# Mutating a nanobody against a Pseudomonadaceae ABM domain protein

The target is an ABM domain-containing protein from Pseudomonadaceae.

Target sequence: MQYAEEIHTAIRFAFDPERRQALLEGLAPRLAACLASHQGLLESSLEVGTDGDWLVQRSRWRSPQAAHQALGDGSCGAQLLGEAIWRYGARSVWFE

Starting nanobody, numbered sequentially: QVQLQESGGGLVQAGGSLRLSCAASGRTDNINGMGWFRQAPGKEREFVAAIDWSGGSTKYVDSVKGRFTISRDNSKNTVYLEMNSLKPEDTAVYYCGAKTLLILGEFKGRLEIYWGQGTQVTVSS

Co-folded model of the target and the binder:
């Protein structure tokens, strides 16, 4: 196996406080399950804002290709980012 | 950056039909989907329907499936919500939403929602 360059991703959800429980109880577990279903995920953690208006999912991936499988077009990750807006009521999603 | 104008709301008897329209203007190049939400008095805004620009896929909340249809005018940034077999429970302010996607680099970008002012739909029994 060729060594691969590990990469980090961060997904930040911003929302009004009344949506916090929907995102924490609905979106976050589904996102965690989606990411964990991919062999290339090395680590992932969820940080919750103290004021209750943001979440950040930070992940470390074995390679850029592994991150693409989980977060690229057509993936469960991409679907969940859209659902953060439509289903869970987030105002915005930043990803990098 | 994106302005949304809803129209087509009104008063209708149960079993009737209405067609809502929403036109987007401003920085529309980044719009990647549009949808409809509704808010009844004393309740939270709830998702109703959305259509994705890429592929044209649609989503609906279960309570409107088979009765409501979302569609898009290909020559405009306009979406429609055809509402049939209306029930008093459908009474709400209906808001148009536009989801934008900005790609800033590999694995770097932003999704954001913009809202219209809303249009009242009232279904009398």
């Amino acid at each position: 196996m060729q060594y691969a360059e590990e990469i980090h991703t961060a997904i930040r959800f911003a929302f009004d406080p009344e949506r916090r429980q929907a995102l924490l109880e609905g979106l976050a577990p589904r996102l965690a399950a989606c990411l964990a279903s991919h062999q290339g995920l090395l680590e992932s953690s969820l940080e919750v804002g103290t004021d209750g208006d943001w979440l950040v999912q930070r992940s470390r991936w074995r390679s850029p290709q592994a991150a693409h499988q989980a977060l690229g077009d057509g993936s469960c990750g991409a679907q969940l980012l859209g659902e953060a807006i439509w289903r869970y009521g987030a105002r915005s999603v930043w990803f990098e | 950056q994106v302005q949304l104008q809803e129209s087509g709301g009104g008063l209708v008897q149960a079993g009737g039909s209405l067609r809502l329209s929403c036109a987007a203007s401003g920085r529309t190049d980044n719009i990647n989907g549009m949808g409809w939400f509704r808010q009844a008095p004393g309740k939270e805004r709830e998702f109703v329907a959305a259509i994705d620009w890429s592929g044209g896929s649609t989503k609906y909340v279960d309570s409107v499936k088979g009765r409501f249809t979302i569609s898009r005018d290909n020559s405009k940034n306009t979406v429609y919500l055809e509402m049939n077999s209306l029930k008093p429970e459908d009474t709400a302010v209906y808001y148009c939403g536009a989801k934008t996607l900005l790609i800033l680099g590999e694995f770097k970008g932003r999704l954001e929602i913009y809202w219209g002012q809303g249009t009242q739909v009232t279904v009398s029994s």

All structures and binding effects here were computed rather than measured.

## Design 1: K108R/G109F/R110Y

In the nanobody's CDR3, Lys108 lay against target Glu96, Gly109 made a backbone hydrogen bond with target Phe95, and Arg110 rested on target Trp94. The model rated the mutant far less likely to bind than the start, which remained the incumbent. With no reliable pose, the cause was unclear.

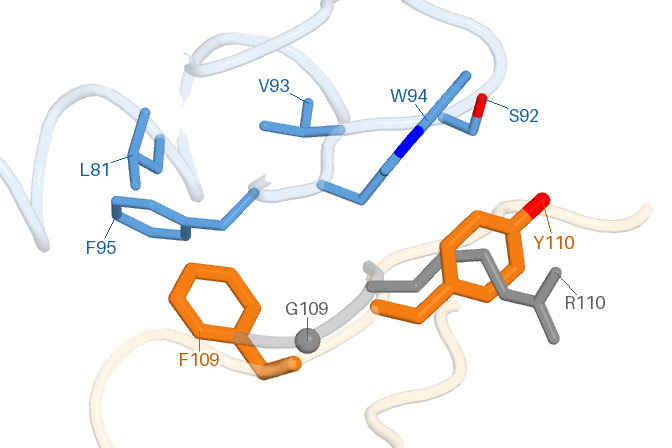
G109F/R110Y near target Trp94 and Phe95, with old side chains gray, new ones orange and target residues blue. Each close-up shows one of several predicted models, with close polar atoms joined by dashes; the description keeps to bonds found in a majority of the models.

## Design 2: K99R/G109R

CDR3 Lys99 packed against target Ile85 and Trp86, while Gly109 held target Phe95 through its backbone. This pair was more likely to bind, by the model, and became the incumbent. Arg99 kept its predecessor's contacts. Arg109 retained the backbone bond, packed on Phe95 and formed a salt bridge with target Asp73. Either arginine could have supplied the gain.

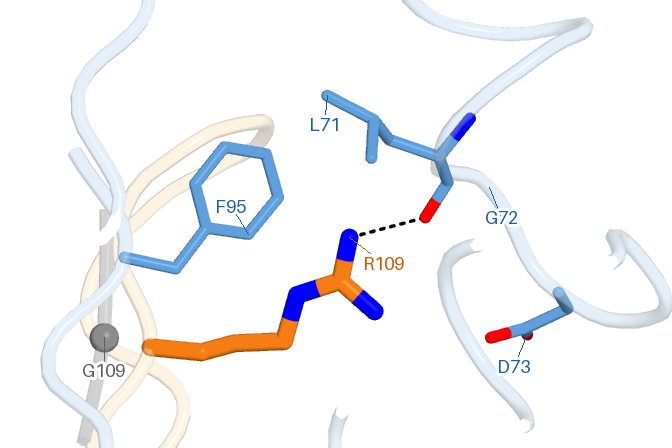
G109R with target Asp73 and Phe95.

## Design 3: D52I

Asp52 in CDR2 only grazed target Trp86. Isoleucine left the nanobody less likely to bind in the model. It did pack against Trp86, so perhaps a polar group suited this spot better than extra hydrophobic contact.

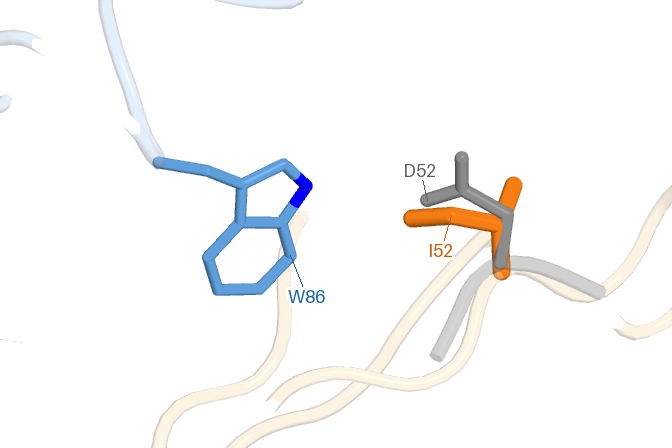
D52I beside target Trp86.

## Design 4: D52N/F107L/R109F

Asp52 skirted target Trp86, and CDR3 Phe107 touched target Ile7, Pro64, Ala67, His68 and Phe95. Arg109 engaged target Asp73 and Phe95. Binding became far less likely, by the model. The pose shifted, Leu107 kept only Phe95, and Phe109 packed on target Leu81 and Phe95 without the salt bridge or backbone bond. Disrupted backbone pairing may have contributed.

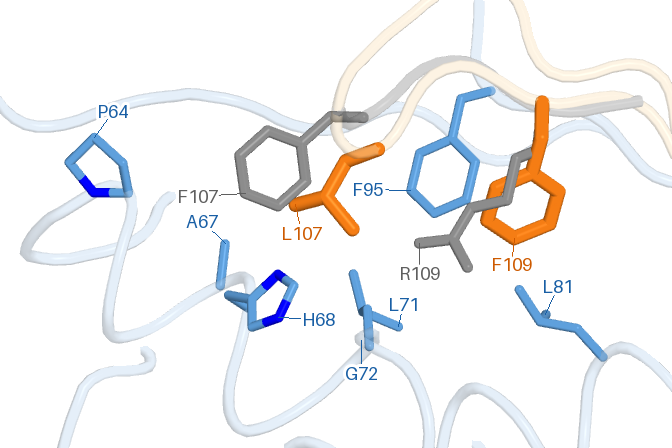
R109F/F107L near target His68, Leu81 and Phe95.

## Design 5: I113L

CDR3 Ile113 packed against target Ile85, Trp86 and Arg91, and hydrogen-bonded to the Arg91 backbone. The model judged its isomer far less likely to bind. Leucine kept all these contacts, although nanobody Leu111 lost target Leu81. Isoleucine's beta-branching may better support an extended backbone, but the contacts hardly explained so large a drop.

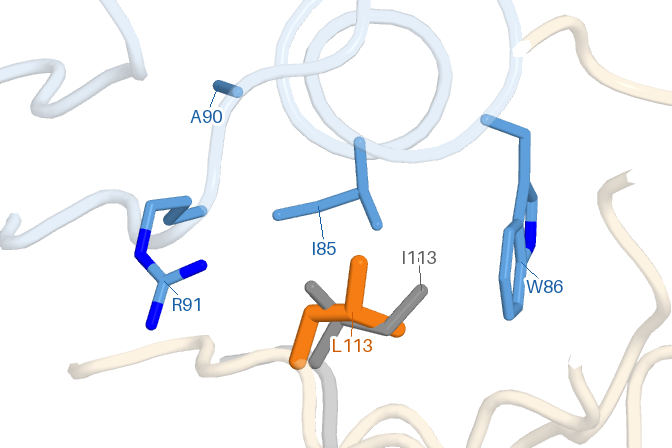
I113L among target Ile85, Trp86 and Arg91.

## Design 6: G97R/R99T/F107V

Gly97, at the base of CDR3, brushed target Trp86, Arg99 lay on target Ile85 and Trp86, and Phe107 covered the target patch around His68. This combination was predicted to be much less likely to bind. No dependable pose emerged. Crowding at 97 and lost reach at 99 and 107 were all plausible causes.

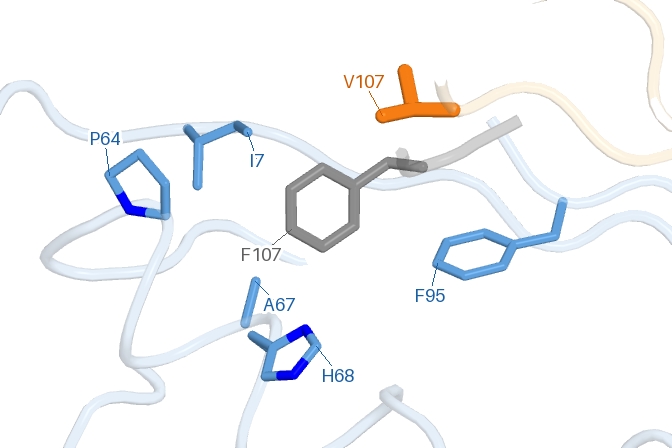
F107V laid onto the incumbent's pose, near target Ala67, His68 and Phe95.

## Design 7: G35A/G97A/F107L

CDR1 Gly35 and CDR3 Gly97 scarcely contacted target Trp86, while Phe107 spanned the patch around target His68. By the model, these mutations made binding less likely. Ala35 reached Trp86, but nanobody Phe47 lost it, and Leu107 gave up target Ile7 and Pro64. Even an added methyl may have disturbed the fit around Trp86.

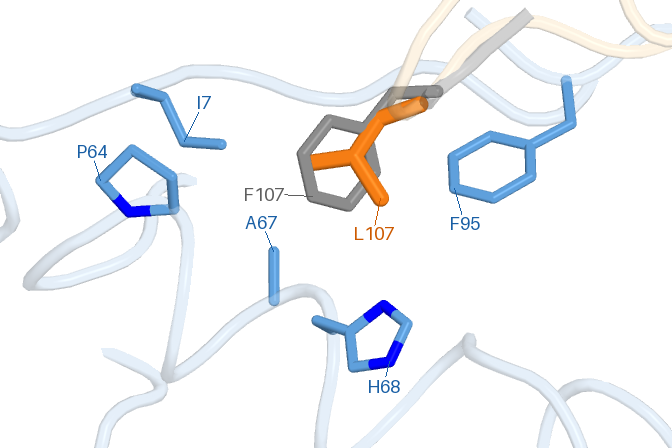
F107L with target Ile7, Pro64 and His68.

## Design 8: R110Y

In the incumbent, Arg110 only just reached target Val93. Tyrosine made the design more likely to bind in the model, and it took over as incumbent. Tyr110 packed against target Ser92 and Trp94, probably covering that strand better with its flat ring. Nanobody Leu104 also gained Trp94, and Arg99 bonded to the target Gly82 backbone. Arg109 lost its salt bridge, which suggested that pairing was dispensable.

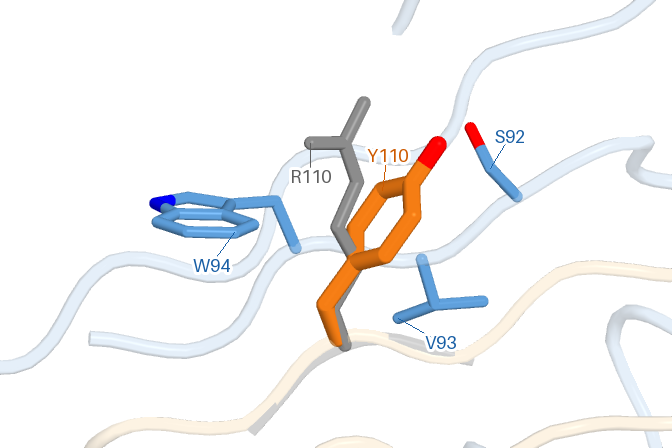
R110Y alongside target Ser92 and Trp94.

## Design 9: A50L/I113T

CDR2 Ala50 sat against target Trp86, as did Ile113, which also contacted target Ile85 and Arg91. The modelled result was far less likely to bind, and had no trustworthy pose. Leucine may have crowded Trp86, or threonine may have been too small and polar for its surroundings.

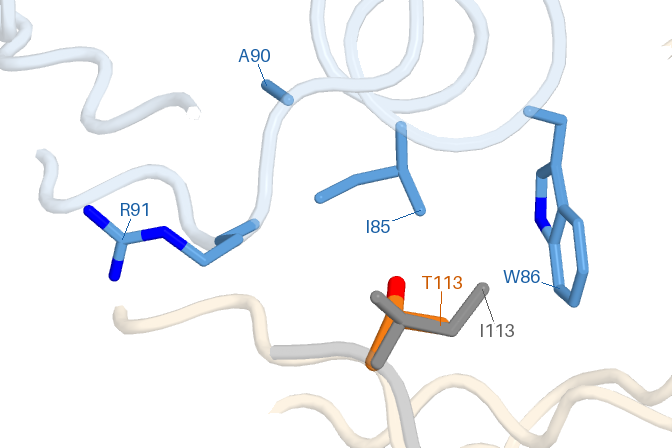
I113T near target Ile85, Trp86 and Arg91.

## Design 10: R99H

Arg99 hydrogen-bonded to the target Gly82 backbone and packed along Gly82, Ile85 and Trp86. With histidine, the model found binding far less likely. His99 packed on and hydrogen-bonded to Trp86 but lost the other two residues. New hydrogen bonds elsewhere did not compensate, suggesting that arginine's reach along this helix mattered.

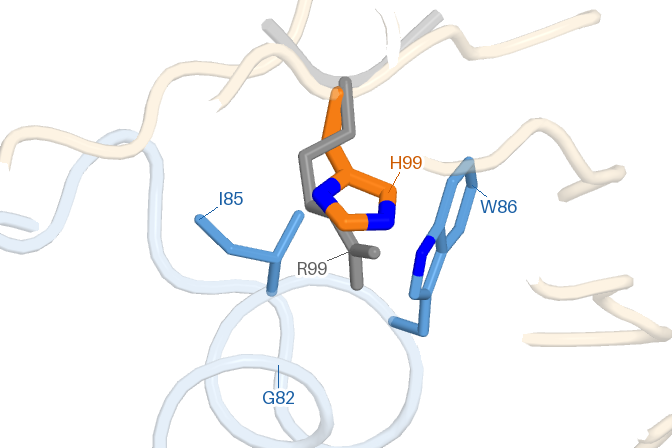
R99H with target Gly82, Ile85 and Trp86.

## Design 11: L104F/F107M/Y110M

CDR3 Leu104 and Tyr110 both rested on target Trp94, with Tyr110 also on Ser92, and Phe107 occupied the target's His68 patch. The trio came out less likely to bind, by the model. Phe104 largely left Trp94, Met107 lost Ile7 and Pro64, and Met110 lost Ser92. Thinner packing overall was a possible reason.

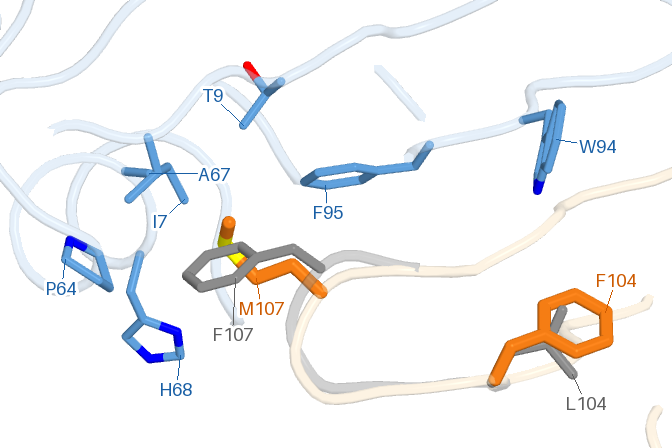
F107M/L104F near target His68, Trp94 and Phe95.

## Design 12: G35L/R99K/Y110N

Gly35 lay at the fringe of target Trp86, Arg99 gripped target Gly82, Ile85 and Trp86, and Tyr110 covered target Ser92 and Trp94. The prediction was a design far less likely to bind. It lacked a credible pose, though leucine could have overfilled the space by Trp86 while the other mutations weakened existing contacts.

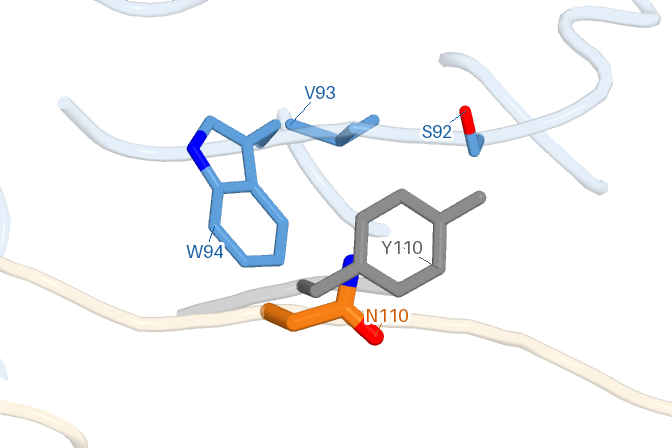
Y110N by target Ser92 and Trp94.

## Design 13: G33I/K59A/L111F

CDR1 Gly33 grazed target Trp86, and CDR2 Lys59 formed a salt bridge with target Glu83. CDR3 Leu111 packed on target Val93 and bonded to its backbone. The model considered this variant much less likely to bind and could not place it reliably. Added bulk and the missing charge could not be separated.

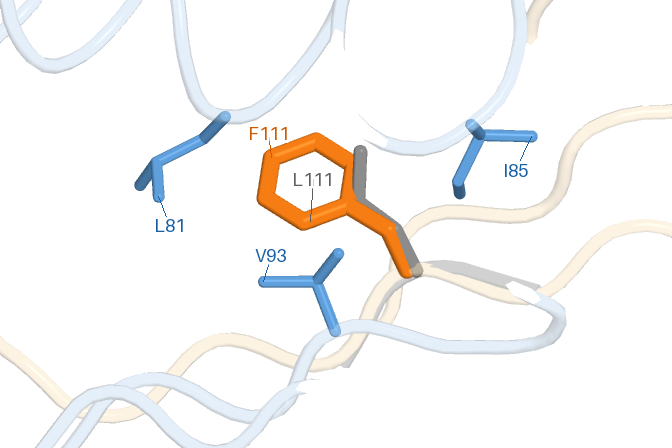
L111F near target Leu81, Ile85 and Val93.

## Design 14: F107L/R109G/Y110K

Phe107 touched target Ile7, Pro64, Ala67, His68 and Phe95. Arg109 packed on and backbone-bonded to Phe95, and Tyr110 lay over target Ser92 and Trp94. Together the mutations made binding more likely, by the model, giving a new incumbent.

Leu107 contacted target Ala67, His68 and Leu71, Gly109 preserved the backbone bond, and Lys110 packed on Trp94. Nanobody Leu101 regained target Phe95, a contact lost in design 2, perhaps because glycine freed space. F107L had also appeared in two poorer designs, so its value may have depended on its neighbors.

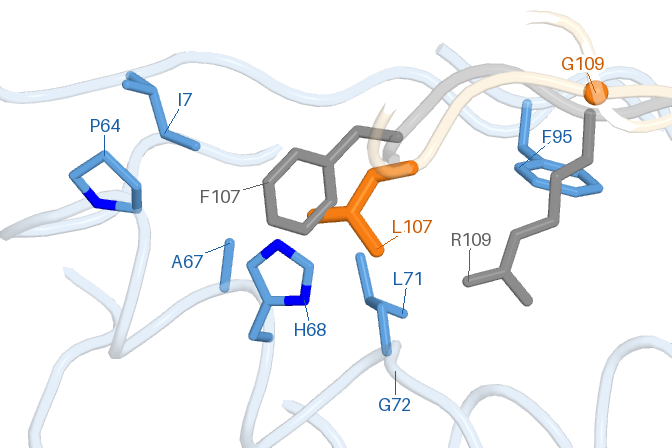
F107L/R109G with target His68, Leu71 and Phe95.

## Design 15: E106Q/L111S

CDR3 Glu106 packed on and hydrogen-bonded to target His68. Leu111 contacted target Leu81 and Val93. This pair was far less likely to bind in the model. Gln106 nearly lost His68, and Ser111 kept only the backbone bond to Val93. That bond apparently was not enough once both side chains lost their hold.

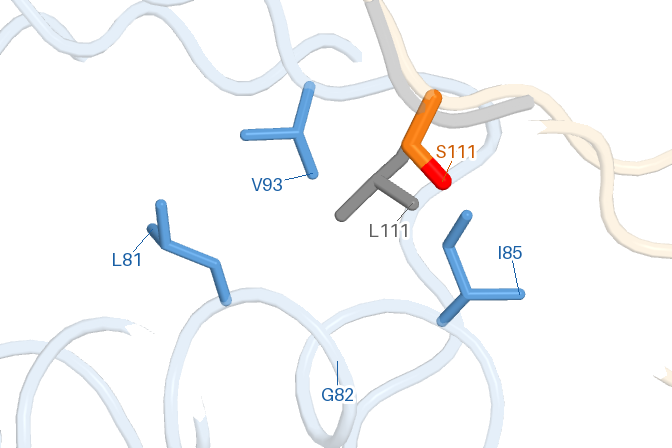
L111S among target Leu81, Ile85 and Val93.

## Design 16: R99K/L111N

Arg99 bonded to target Gly82 and lay along Ile85 and Trp86, while Leu111 sat against target Leu81 and Val93. The modelled likelihood of binding fell steeply, and no convincing pose remained. Since lysine at 99 had allowed a pose in the starting design, polar asparagine at a hydrophobic site was the stronger suspect.

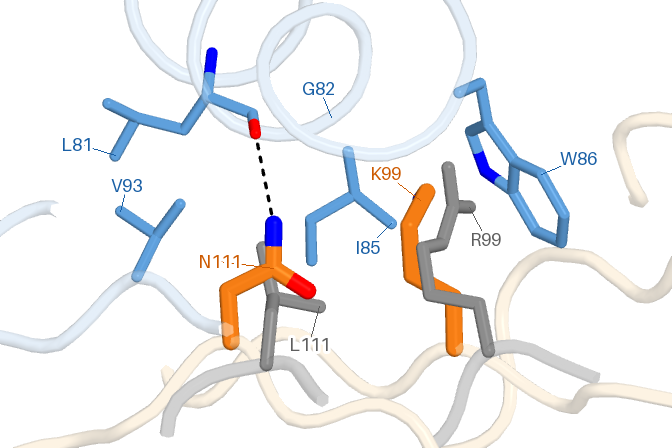
L111N/R99K near target Leu81, Gly82, Trp86 and Val93.

## Design 17: G35V/L104A

Gly35 made marginal contact with target Trp86, and Leu104 leaned on target Trp94. By the model, the mutant was far less likely to bind. Its pose was uncertain, but valine may have crowded Trp86, and alanine was probably too short to reach Trp94.

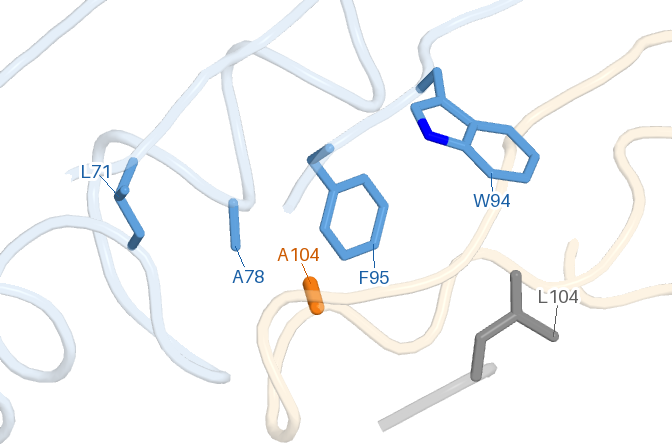
L104A laid onto the incumbent's pose, near target Trp94 and Phe95.

## Design 18: R99M/E106N/E112D

Arg99 held target Gly82, Ile85 and Trp86, Glu106 engaged target His68, and CDR3 Glu112 brushed target Arg91 and Ser92. The model made this set much less likely to bind. Met99 kept the packing but could not hydrogen-bond to Gly82, Asn106 retained only its hydrogen bond, and Asp112 stayed peripheral. Nanobody Asp52 also lost a hydrogen bond to Trp86. The polar losses may have added up.

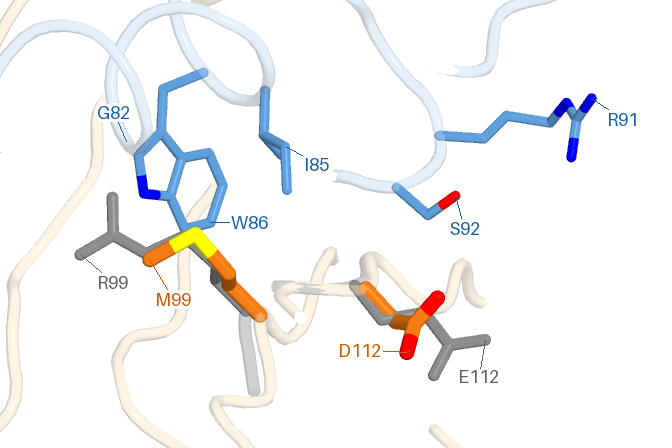
R99M/E112D near target Gly82, Trp86 and Arg91.

## What the target wants

Design 14 was the best overall. It differed from the start by K99R/F107L/R110K and was far more likely to bind by the model, with a confidently predicted interface.

Its sequence: QVQLQESGGGLVQAGGSLRLSCAASGRTDNINGMGWFRQAPGKEREFVAAIDWSGGSTKYVDSVKGRFTISRDNSKNTVYLEMNSLKPEDTAVYYCGARTLLILGELKGKLEIYWGQGTQVTVSS

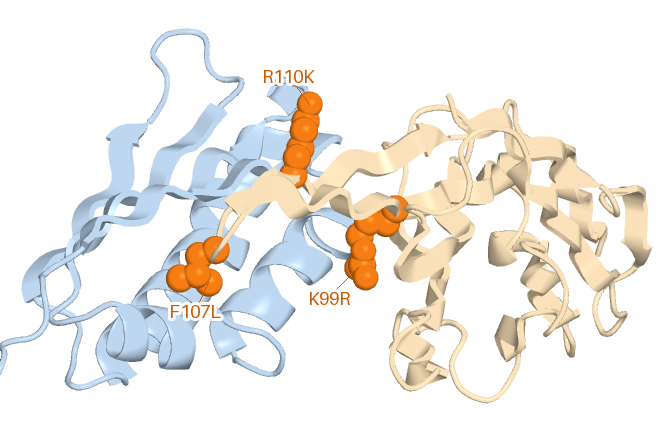
The final complex, with the target pale blue, the nanobody pale orange and side chains that differ from the start as orange spheres.

The predictions favored a CDR3 that paired with the target's strand, with backbone bonds from nanobody positions 109, 111 and 113 to target Phe95, Val93 and Arg91. Glycine sufficed at 109, alongside hydrophobic Leu111 and beta-branched Ile113. Leucines at 101, 104 and 107 covered target Phe95, Trp94 and the helix around His68, while tyrosine or lysine at 110 could pack on Trp94.

Target Trp86 was the other anchor, surrounded by nanobody Phe37, Phe47, Ala50, Arg99 and Ile113. The preferred polar contacts ran from nanobody Arg99 to the target Gly82 backbone, Asp52 to Trp86, Glu106 to His68 and Glu44 to Arg19.

The predictions argued against bulk at the small nanobody positions around Trp86 (33, 35, 50 and 97), phenylalanine at 109 and polar residues at 111, though these were tried only in combinations. The clearest modelled penalties came from the single mutations I113L, R99H and, less severely, D52I.